Nanobody mutations against a Lactobacillaceae acyl-[acyl-carrier-protein] thioesterase

The binder covered a patch of strands and loops on the acyl-[acyl-carrier-protein] thioesterase, where hydrophobic side chains lay among charged ones. All structures and binding outcomes here were computed, not measured.

Target sequence: MTASIYSEKHKVPFFFTNKNGEMSLSSVLNLGLLVSENQLNSLKLDGNSMAERGLGWVVTQYHIEVTRMPKVNEEVEIFTQAKSYNKFFCYRDFWIEDEAGNELVRINSIWVLIDLKERSVIKVTADVVEPLGSVELKGMEKFPRVKKTDFTDNRREIHIGYYNIDINQHVNNAYYFDWALDNLDIEFLSQHQIKTVDIKYENELVYGDTPESFVKIEDGEELTTYHRIQTEENRNADLKITWQ

Starting nanobody: QVQLVESGGGSVQAGGSLRLSCAASGRTDDIIINAWFRQAPGKERENVAVILVSNGLTYYAESVKGRFTISRDNAKNTVYLQMNSLKPEDTAVYYCAAVLDDGDYPYNDEMLWYWGQGTQVTVSS

Structure prediction before any mutation:
């Protein structure tokens, strides 16, 4: 049995793209989440419906593979699938195809269900996975490690503003990509294409936090950057990005 | 790989408190879940509390909600179970447990728990 696949066709608007006319990581993620929210809405499992039940989804990890970013005005199809689950984790995939059906971007994600009032994890229940045809696993989906990295003085302060806070009253996780990438100079970003991204989210950021972004560049067989976003009190995210 | 060592068990009167500790060593950076389980004489081992290492979210068995608190000190790689308002029914061997992220290719395999040796908690009336 296979989980349901949902898709939408979209034309890439200019405000999702960077100076090179290519979608940013944050806009790719947000577009994927829009598509999954639309799937869930048809089943009354969308964010508002879940919040009425006192429940919410929290992403813990993304793994992203990029062949190339979609371009401004490009016609693409965005797919999503609530692929599998176990006792605590739900796994959802997203992918983007061009008009010819070539896969441009693939996103694997890990989610937990929480009780919004207690801020505690809930065991996955049949009512949130059966309508999607999600497949129960005996174990876990395996993701690449995002190992702890020692950072030197390559740090940059992050300003959390009003517009970084989304409807669930937390920092939108997509901004973590922008903050990590902005610690690289414009020449680096202009000359290199993202190949893979792995991010682990830890403690949440809220308005008033004063986080810093750290980066380490390793130029070996595969150009790799390691990133951390943290406050003095909490580690908020770790990232590993490979470049092509 | 990972080694888990519990401490803090003992005997206490009903209504009292105990704090269990579990120190982890070895592959501590790979731990993604910490948990406490317990096994009373003649009963199956049951999950008591869980903490997700990445974001600190917790789960509690219904029998201990409001009385037990799981927490983790990331710098010391130590997980705690604060047990308040103890009842004779809480008498058991308590086990610290962990699940590691080993980074292998995705496939359906069993969730592998690493276990401590256990620490006895006895609650007398």
């Amino acid at each position: 049995m296979t989980a349901s696949i949902y898709s939408e066709k979209h034309k890439v608007p200019f405000f999702f793209t960077n100076k090179n006319g290519e979608m940013s990581l944050s806009s790719v993620l947000n577009l994927g989440l829009l598509v999954s929210e639309n799937q869930l809405n048809s089943l009354k499992l969308d964010g508002n419906s879940m919040a009425e039940r006192g429940l919410g989804w929290v992403v813990t990890q993304y793994h992203i593979e990029v062949t190339r970013m979609p371009k401004v005005n490009e016609e693409v199809e965005i797919f999503t699938q609530a692929k599998s689950y176990n006792k605590f984790f739900c796994y959802r995939d997203f992918w983007i195809e061009d008009e010819a059906g070539n896969e441009l971007v693939r996103i694997n994600s890990i989610w937990v269900l929480i009780d919004l009032k207690e801020r505690s994890v809930i065991k996955v229940t049949a009512d949130v996975v059966e309508p999607l045809g999600s497949v129960e696993l005996k174990g876990m989906e395996k993701f690449p490690r995002v190992k702890k990295t020692d950072f030197t003085d390559n740090r940059r302060e992050i300003h959390i503003g009003y517009y970084n806070i989304d409807i669930n009253q937390h920092v939108n996780n997509a901004y973590y990509f922008d903050w990590a990438l902005d610690n690289l100079d414009i020449e680096f970003l202009s000359q290199h294409q993202i190949k893979t991204v792995d991010i682990k989210y830890e403690n949440e950021l809220v308005y008033g936090d004063t986080p810093e972004s750290f980066v380490k560049i390793e130029d070996g067989e595969e150009l790799t950057t390691y990133h951390r976003i943290q406050t003095e009190e909490n580690r908020n995210a770790d990232l590993k990005i490979t470049w092509q | 790989q990972v080694q888990l060592v519990e401490s803090g068990g003992g005997s206490v009167q009903a209504g009292g408190s105990l704090r269990l500790s579990c120190a982890a060593s070895g592959r501590t950076d790979d731990i993604i879940i910490n948990a406490w389980f317990r096994q009373a004489p003649g009963k199956e081992r049951e999950n008591v509390a869980v903490i997700l290492v990445s974001n600190g979210l917790t789960y509690y068995a219904e029998s201990v909600k409001g009385r037990f608190t799981i927490s983790r000190d990331n710098a010391k790689n130590t997980v705690y179970l604060q047990m308040n308002s103890l009842k004779p029914e809480d008498t058991a061997v308590y086990y610290c447990a962990a699940v590691l992220d080993d980074g292998d290719y995705p496939y359906n395999d069993e969730m592998l728990w690493y276990w401590g040796q256990g620490t006895q908690v006895t609650v007398s009336s």

Numbering ran sequentially along each chain, not by an antibody scheme. Every mutation was in the binder, and each mutant was built on and compared with the current lead, initially the starting nanobody.

The first mutant combined I33N in CDR1 with S54D in CDR2. I33 had rested against target F89, while S54 grazed target Y201, E202 and N203. What followed for predicted binding was impairment, and no reliable pose emerged. Asparagine may have suited the phenyl ring poorly, or aspartate may have been repelled by E202.

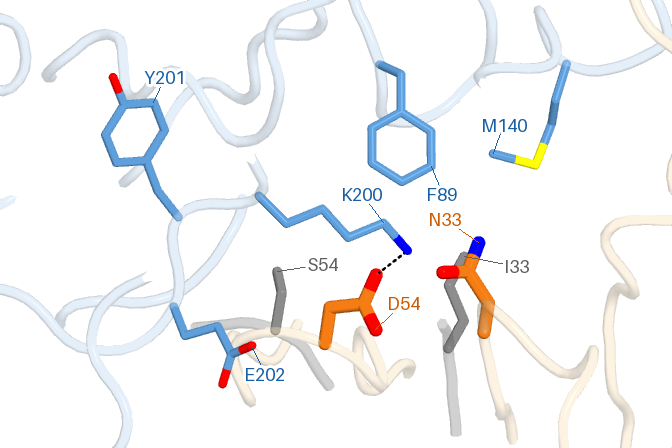
I33N and S54D near target F89 and E202, with old side chains gray, new ones orange and target residues blue. In every panel, a dashed line is a polar contact in that particular model; the text counts only contacts that most of the models share.

Next came D30W in CDR1 and D109H in CDR3. D30 had formed a salt bridge with target R145, and D109 a backbone hydrogen bond with target G139. Predicted affinity held, and the lead stayed. W30 lay against R145, H109 bonded to the backbone of target M140, and binder Y59 and G103 gained contacts with target V121 and K142. These may have offset the lost salt bridge.

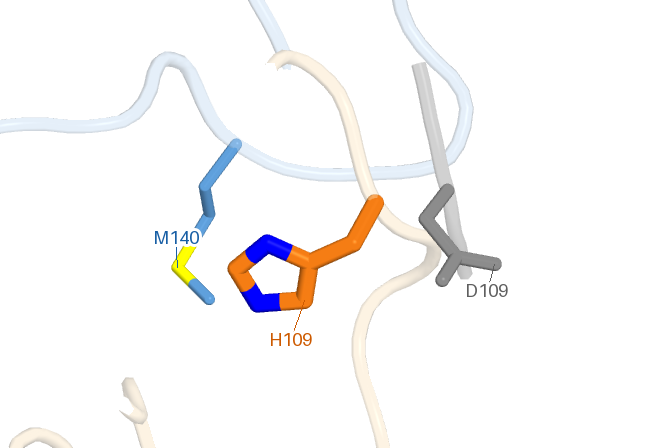
D109H beside target M140.

D29N and I32L both fell in CDR1, where D29 had paired with target K148 and I32 had touched target M140. In this binder, the pair did not appreciably alter predicted binding and was not kept. L32 preserved the hydrophobic contact, while N29 only brushed K148, suggesting that this salt bridge was dispensable.

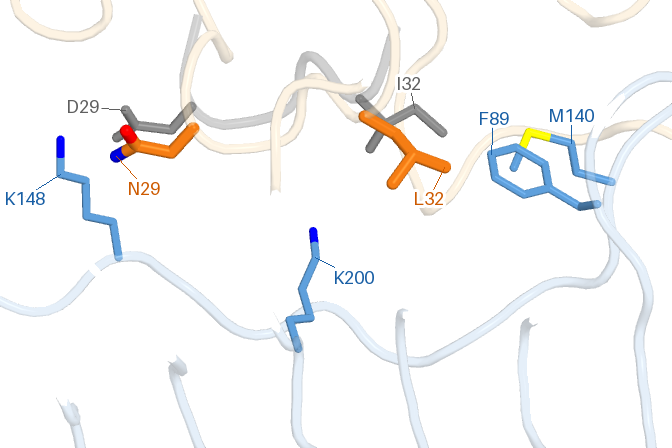
I32L and D29N near target F89, M140 and K148.

S54G was then joined by E110D in CDR3. S54 had skimmed target Y201 to N203, and E110 target K138 and G139. The computed verdict was stabilizing for binding, and this mutant became the current lead. G54 still grazed E202 and D110 grazed G139, so the contacts offered little explanation. Smaller side chains may simply have fitted more easily.

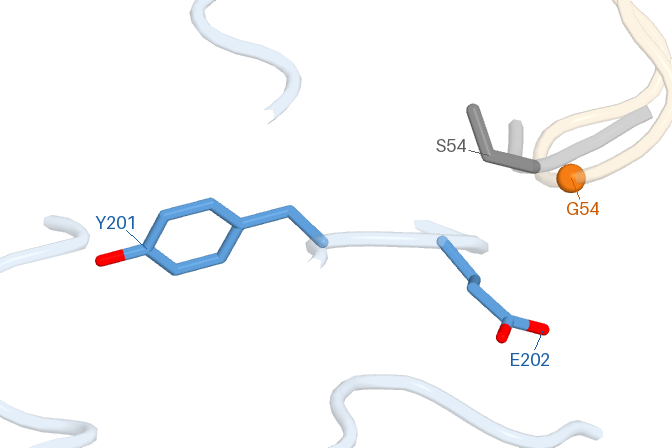
S54G beside target Y201 and E202.

L57S and Y105S replaced a CDR2 leucine that leaned on target V121 and a CDR3 tyrosine that just reached target K142. The pair greatly weakened predicted affinity and was dropped. The binder could not be placed with confidence. Losing the leucine's nonpolar cover over V121 seemed the likelier cause, since the tyrosine had made so little contact.

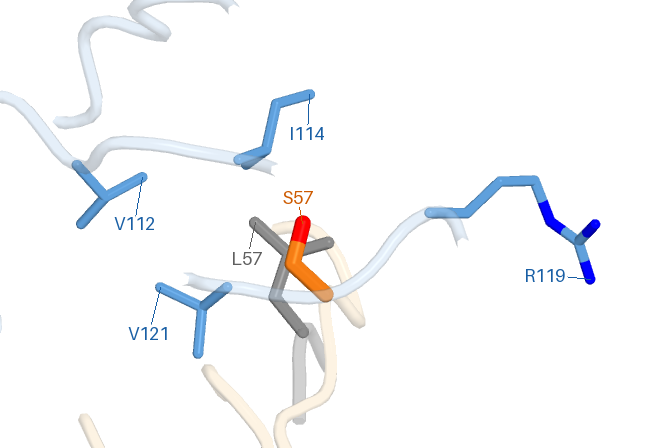
L57S among target V112, I114, R119 and V121.

The binder was next changed by D101T and Y105A in CDR3. In the current lead, D101 lightly touched target F143 and R145, and Y105 target K142. A large enhancement of predicted binding followed, and both mutations were carried forward. T101 only brushed target M140 and F143, and A105 had no lasting contact, but the pose shifted. Binder I32 reached target F89, Y107 met target K138, and D109 gained a backbone hydrogen bond to target K87. The benefit probably came from this reseating. Doing without Y105 here also strengthened the suspicion against L57S.

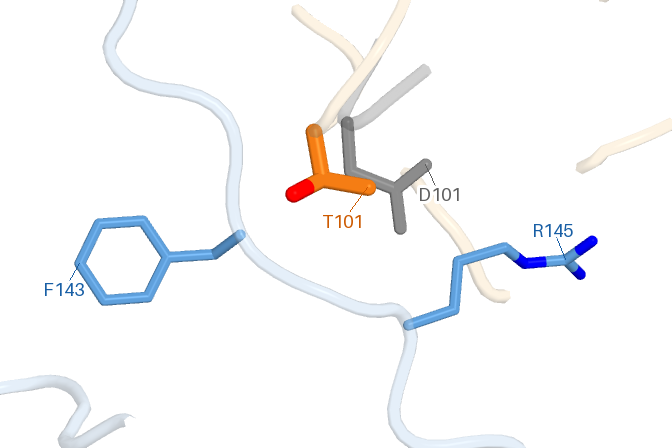
D101T near target F143 and R145.

G54S and G103S put serines in place of two glycines. G54 had grazed target E202 and N203, while G103 in CDR3 had no regular partner. As a result, predicted affinity decreased, and the lead was retained. S54 added only a faint touch on target Y201, S103 found no partner, and the bond from binder D109 to target K87 disappeared. Either glycine may have allowed a loop shape that serine disfavored.

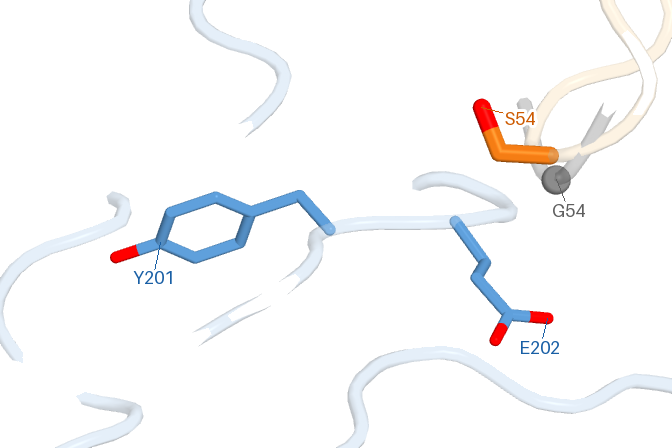
G54S beside target Y201 and E202.

D30E was tried with T58E in CDR2. D30 had lain against target R145 in a salt bridge, and T58 had bonded backbone to backbone with target V121. These mutations sharply reduced predicted binding and were discarded. E58 kept the backbone bond, but E30 scarcely reached R145, and binder D109 and M111 lost contacts with target K87 and N86. Since D30W had also given up the salt bridge without net cost, that loss alone seemed insufficient. A new charge near hydrophobic V121 may have contributed.

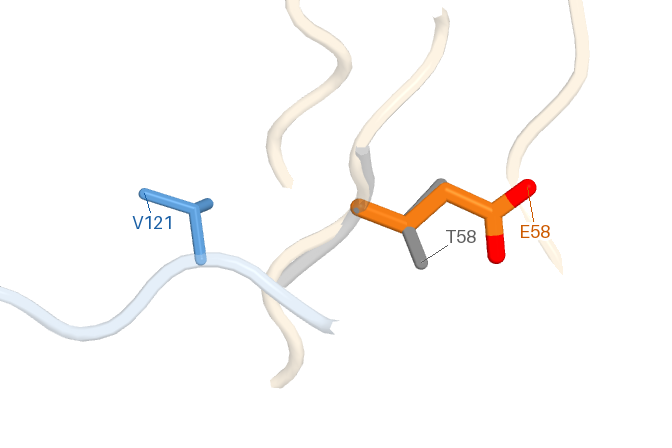
T58E beside target V121.

G103S returned with W113Y, also in CDR3. G103 had no consistent contact, and W113 just touched target F88. The predicted verdict was destabilizing for binding, so neither was adopted. S103 brushed target G139 and M140, Y113 fell away from the target, and binder D109 again lost its bond to target K87. Both mutants carrying G103S shared this pattern, which implicated the serine, although it was never tested alone.

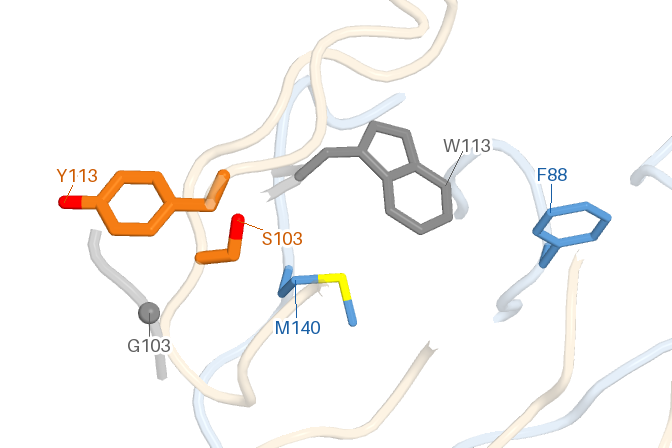
G103S and W113Y near target M140 and F88.

I32V and Y107G trimmed two side chains. I32 had contacted target F89 and M140, and Y107 in CDR3 had rested on target K138. The pair improved predicted affinity and became the current lead. V32 kept only M140, and G107 had no stable contact. However, binder N108 now hydrogen-bonded to K138, and binder D110 formed a salt bridge with target K87 and was no longer close to the like charge of target E136. The D109 bond to K87 was lost. Removing the tyrosine may have let CDR3 settle into better polar pairings.

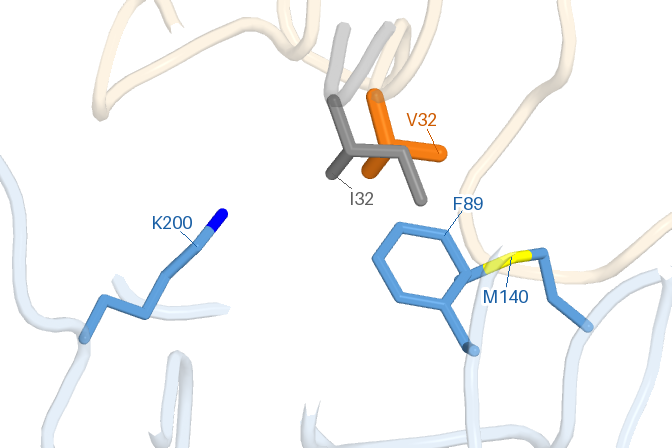
I32V near target F89 and M140.

Another mutant carried I33R and L112I. I33 had sat against target F89, and L112 in CDR3 along target K138 and G139. Predicted binding suffered a large impairment, leaving the lead unchanged. No trustworthy pose was found. As with I33N, a polar residue had replaced the hydrophobic partner of F89, making I33R the main suspect, though branching near the backbone at 112 could also have hurt.

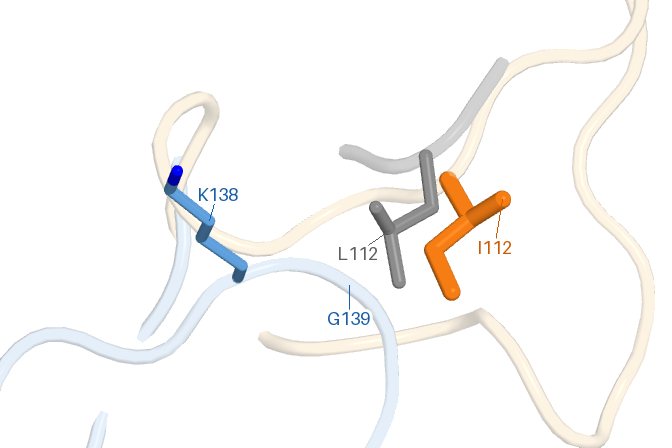
L112I beside target K138 and G139, with the mutant laid onto the earlier design's pose.

V50M and Y59L lay in CDR2. V50 had contacted target F88, while Y59 lay against target K123 and hydrogen-bonded to it. With these mutations, predicted affinity decreased, and they were set aside. M50 kept F88, L59 kept K123, and both reached target V121, but the hydrogen bond was gone. The extra nonpolar contact apparently did not repay that loss, or methionine crowded the site.

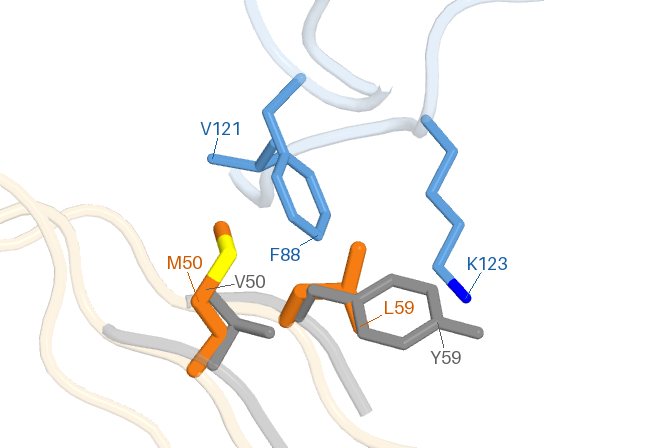
Y59L and V50M among target F88, V121 and K123.

D29Q and D110Q each removed a negative charge. D29 by now had no steady partner, whereas D110 held the salt bridge to target K87 and a backbone bond to target G139. In this binder, the pair strongly reduced predicted binding and was not retained. Q29 gained a hydrogen bond to target R145, but Q110 merely skimmed target K138 and G139. Binder N108 lost its bonds to K138, and binder M111 left target F88. The aspartate at 110 had probably anchored this stretch of CDR3.

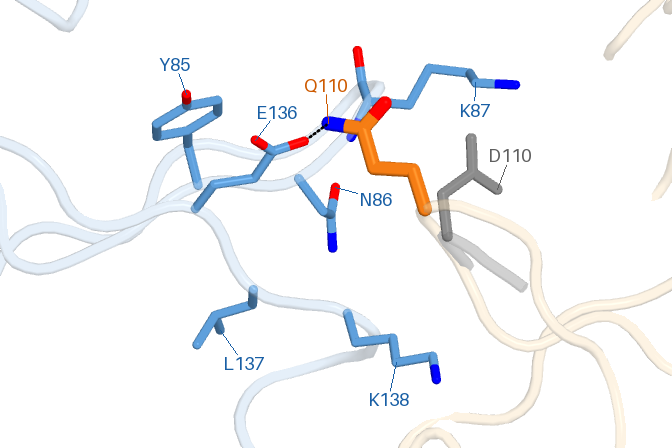
D110Q near target N86, K87, E136 and K138.

D29E was paired with L112Y. D29 had no steady contact, and L112 lay along target K138 and G139. The computed verdict was neutral for binding, and the lead stood. E29 grazed target K148, and Y112 kept the leucine's partners, although the backbone bonds from binder N108 to K138 and D110 to G139 were lost. The larger ring may have compensated. That position 29 again changed without net cost also pointed toward D110Q in the preceding mutant.

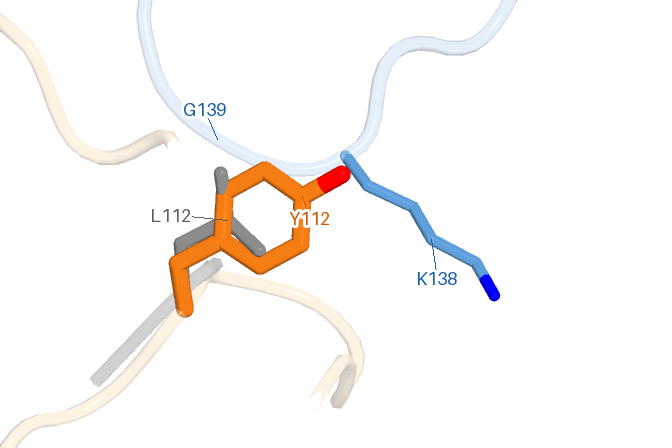
L112Y beside target K138 and G139.

The best design overall carried I32V, S54G, D101T, Y105A, Y107G and E110D. Its predicted binding was far better than that of the start, and its interface was modelled with confidence.

Final sequence: QVQLVESGGGSVQAGGSLRLSCAASGRTDDIVINAWFRQAPGKERENVAVILVGNGLTYYAESVKGRFTISRDNAKNTVYLQMNSLKPEDTAVYYCAAVLTDGDAPGNDDMLWYWGQGTQVTVSS

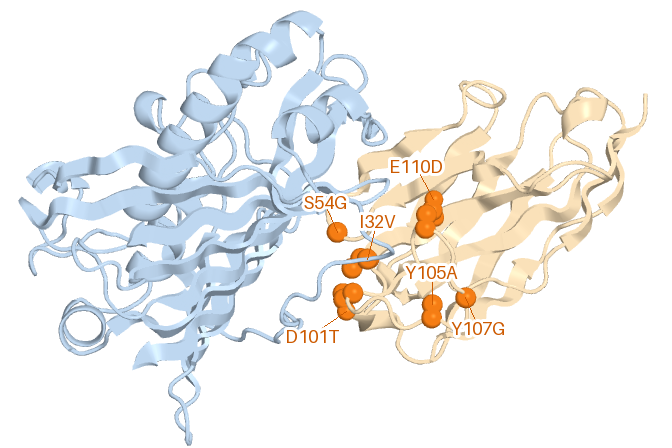
The whole final complex, with the target pale blue, the binder pale orange and side chains differing from the start as orange spheres.

Because mutations came in pairs, preferences at single positions remained inferences. The predictions favored hydrophobic cover for the target's nonpolar center: binder I33 on F89, L52 on F89, V112 and V121, L57 on V121, V50, M111 and W113 on F88, and V32 and V99 on M140. Around it they favored well-placed polar partners: the short acid D110 for target K87, N108 for K138, Y59 for K123, and backbone bonds from T58 to V121 and D110 to G139. Binder D30 paired with target R145, although tryptophan was tolerated there, and position 29 seemed permissive.

Small residues were favored at binder positions 54, 103, 105 and 107, where they had little direct contact and may have helped the loops settle. The predictions argued against polar or charged replacements at 33 and 57, glutamate at 58, and giving up the hydrogen bond at 59 or the charge at 110.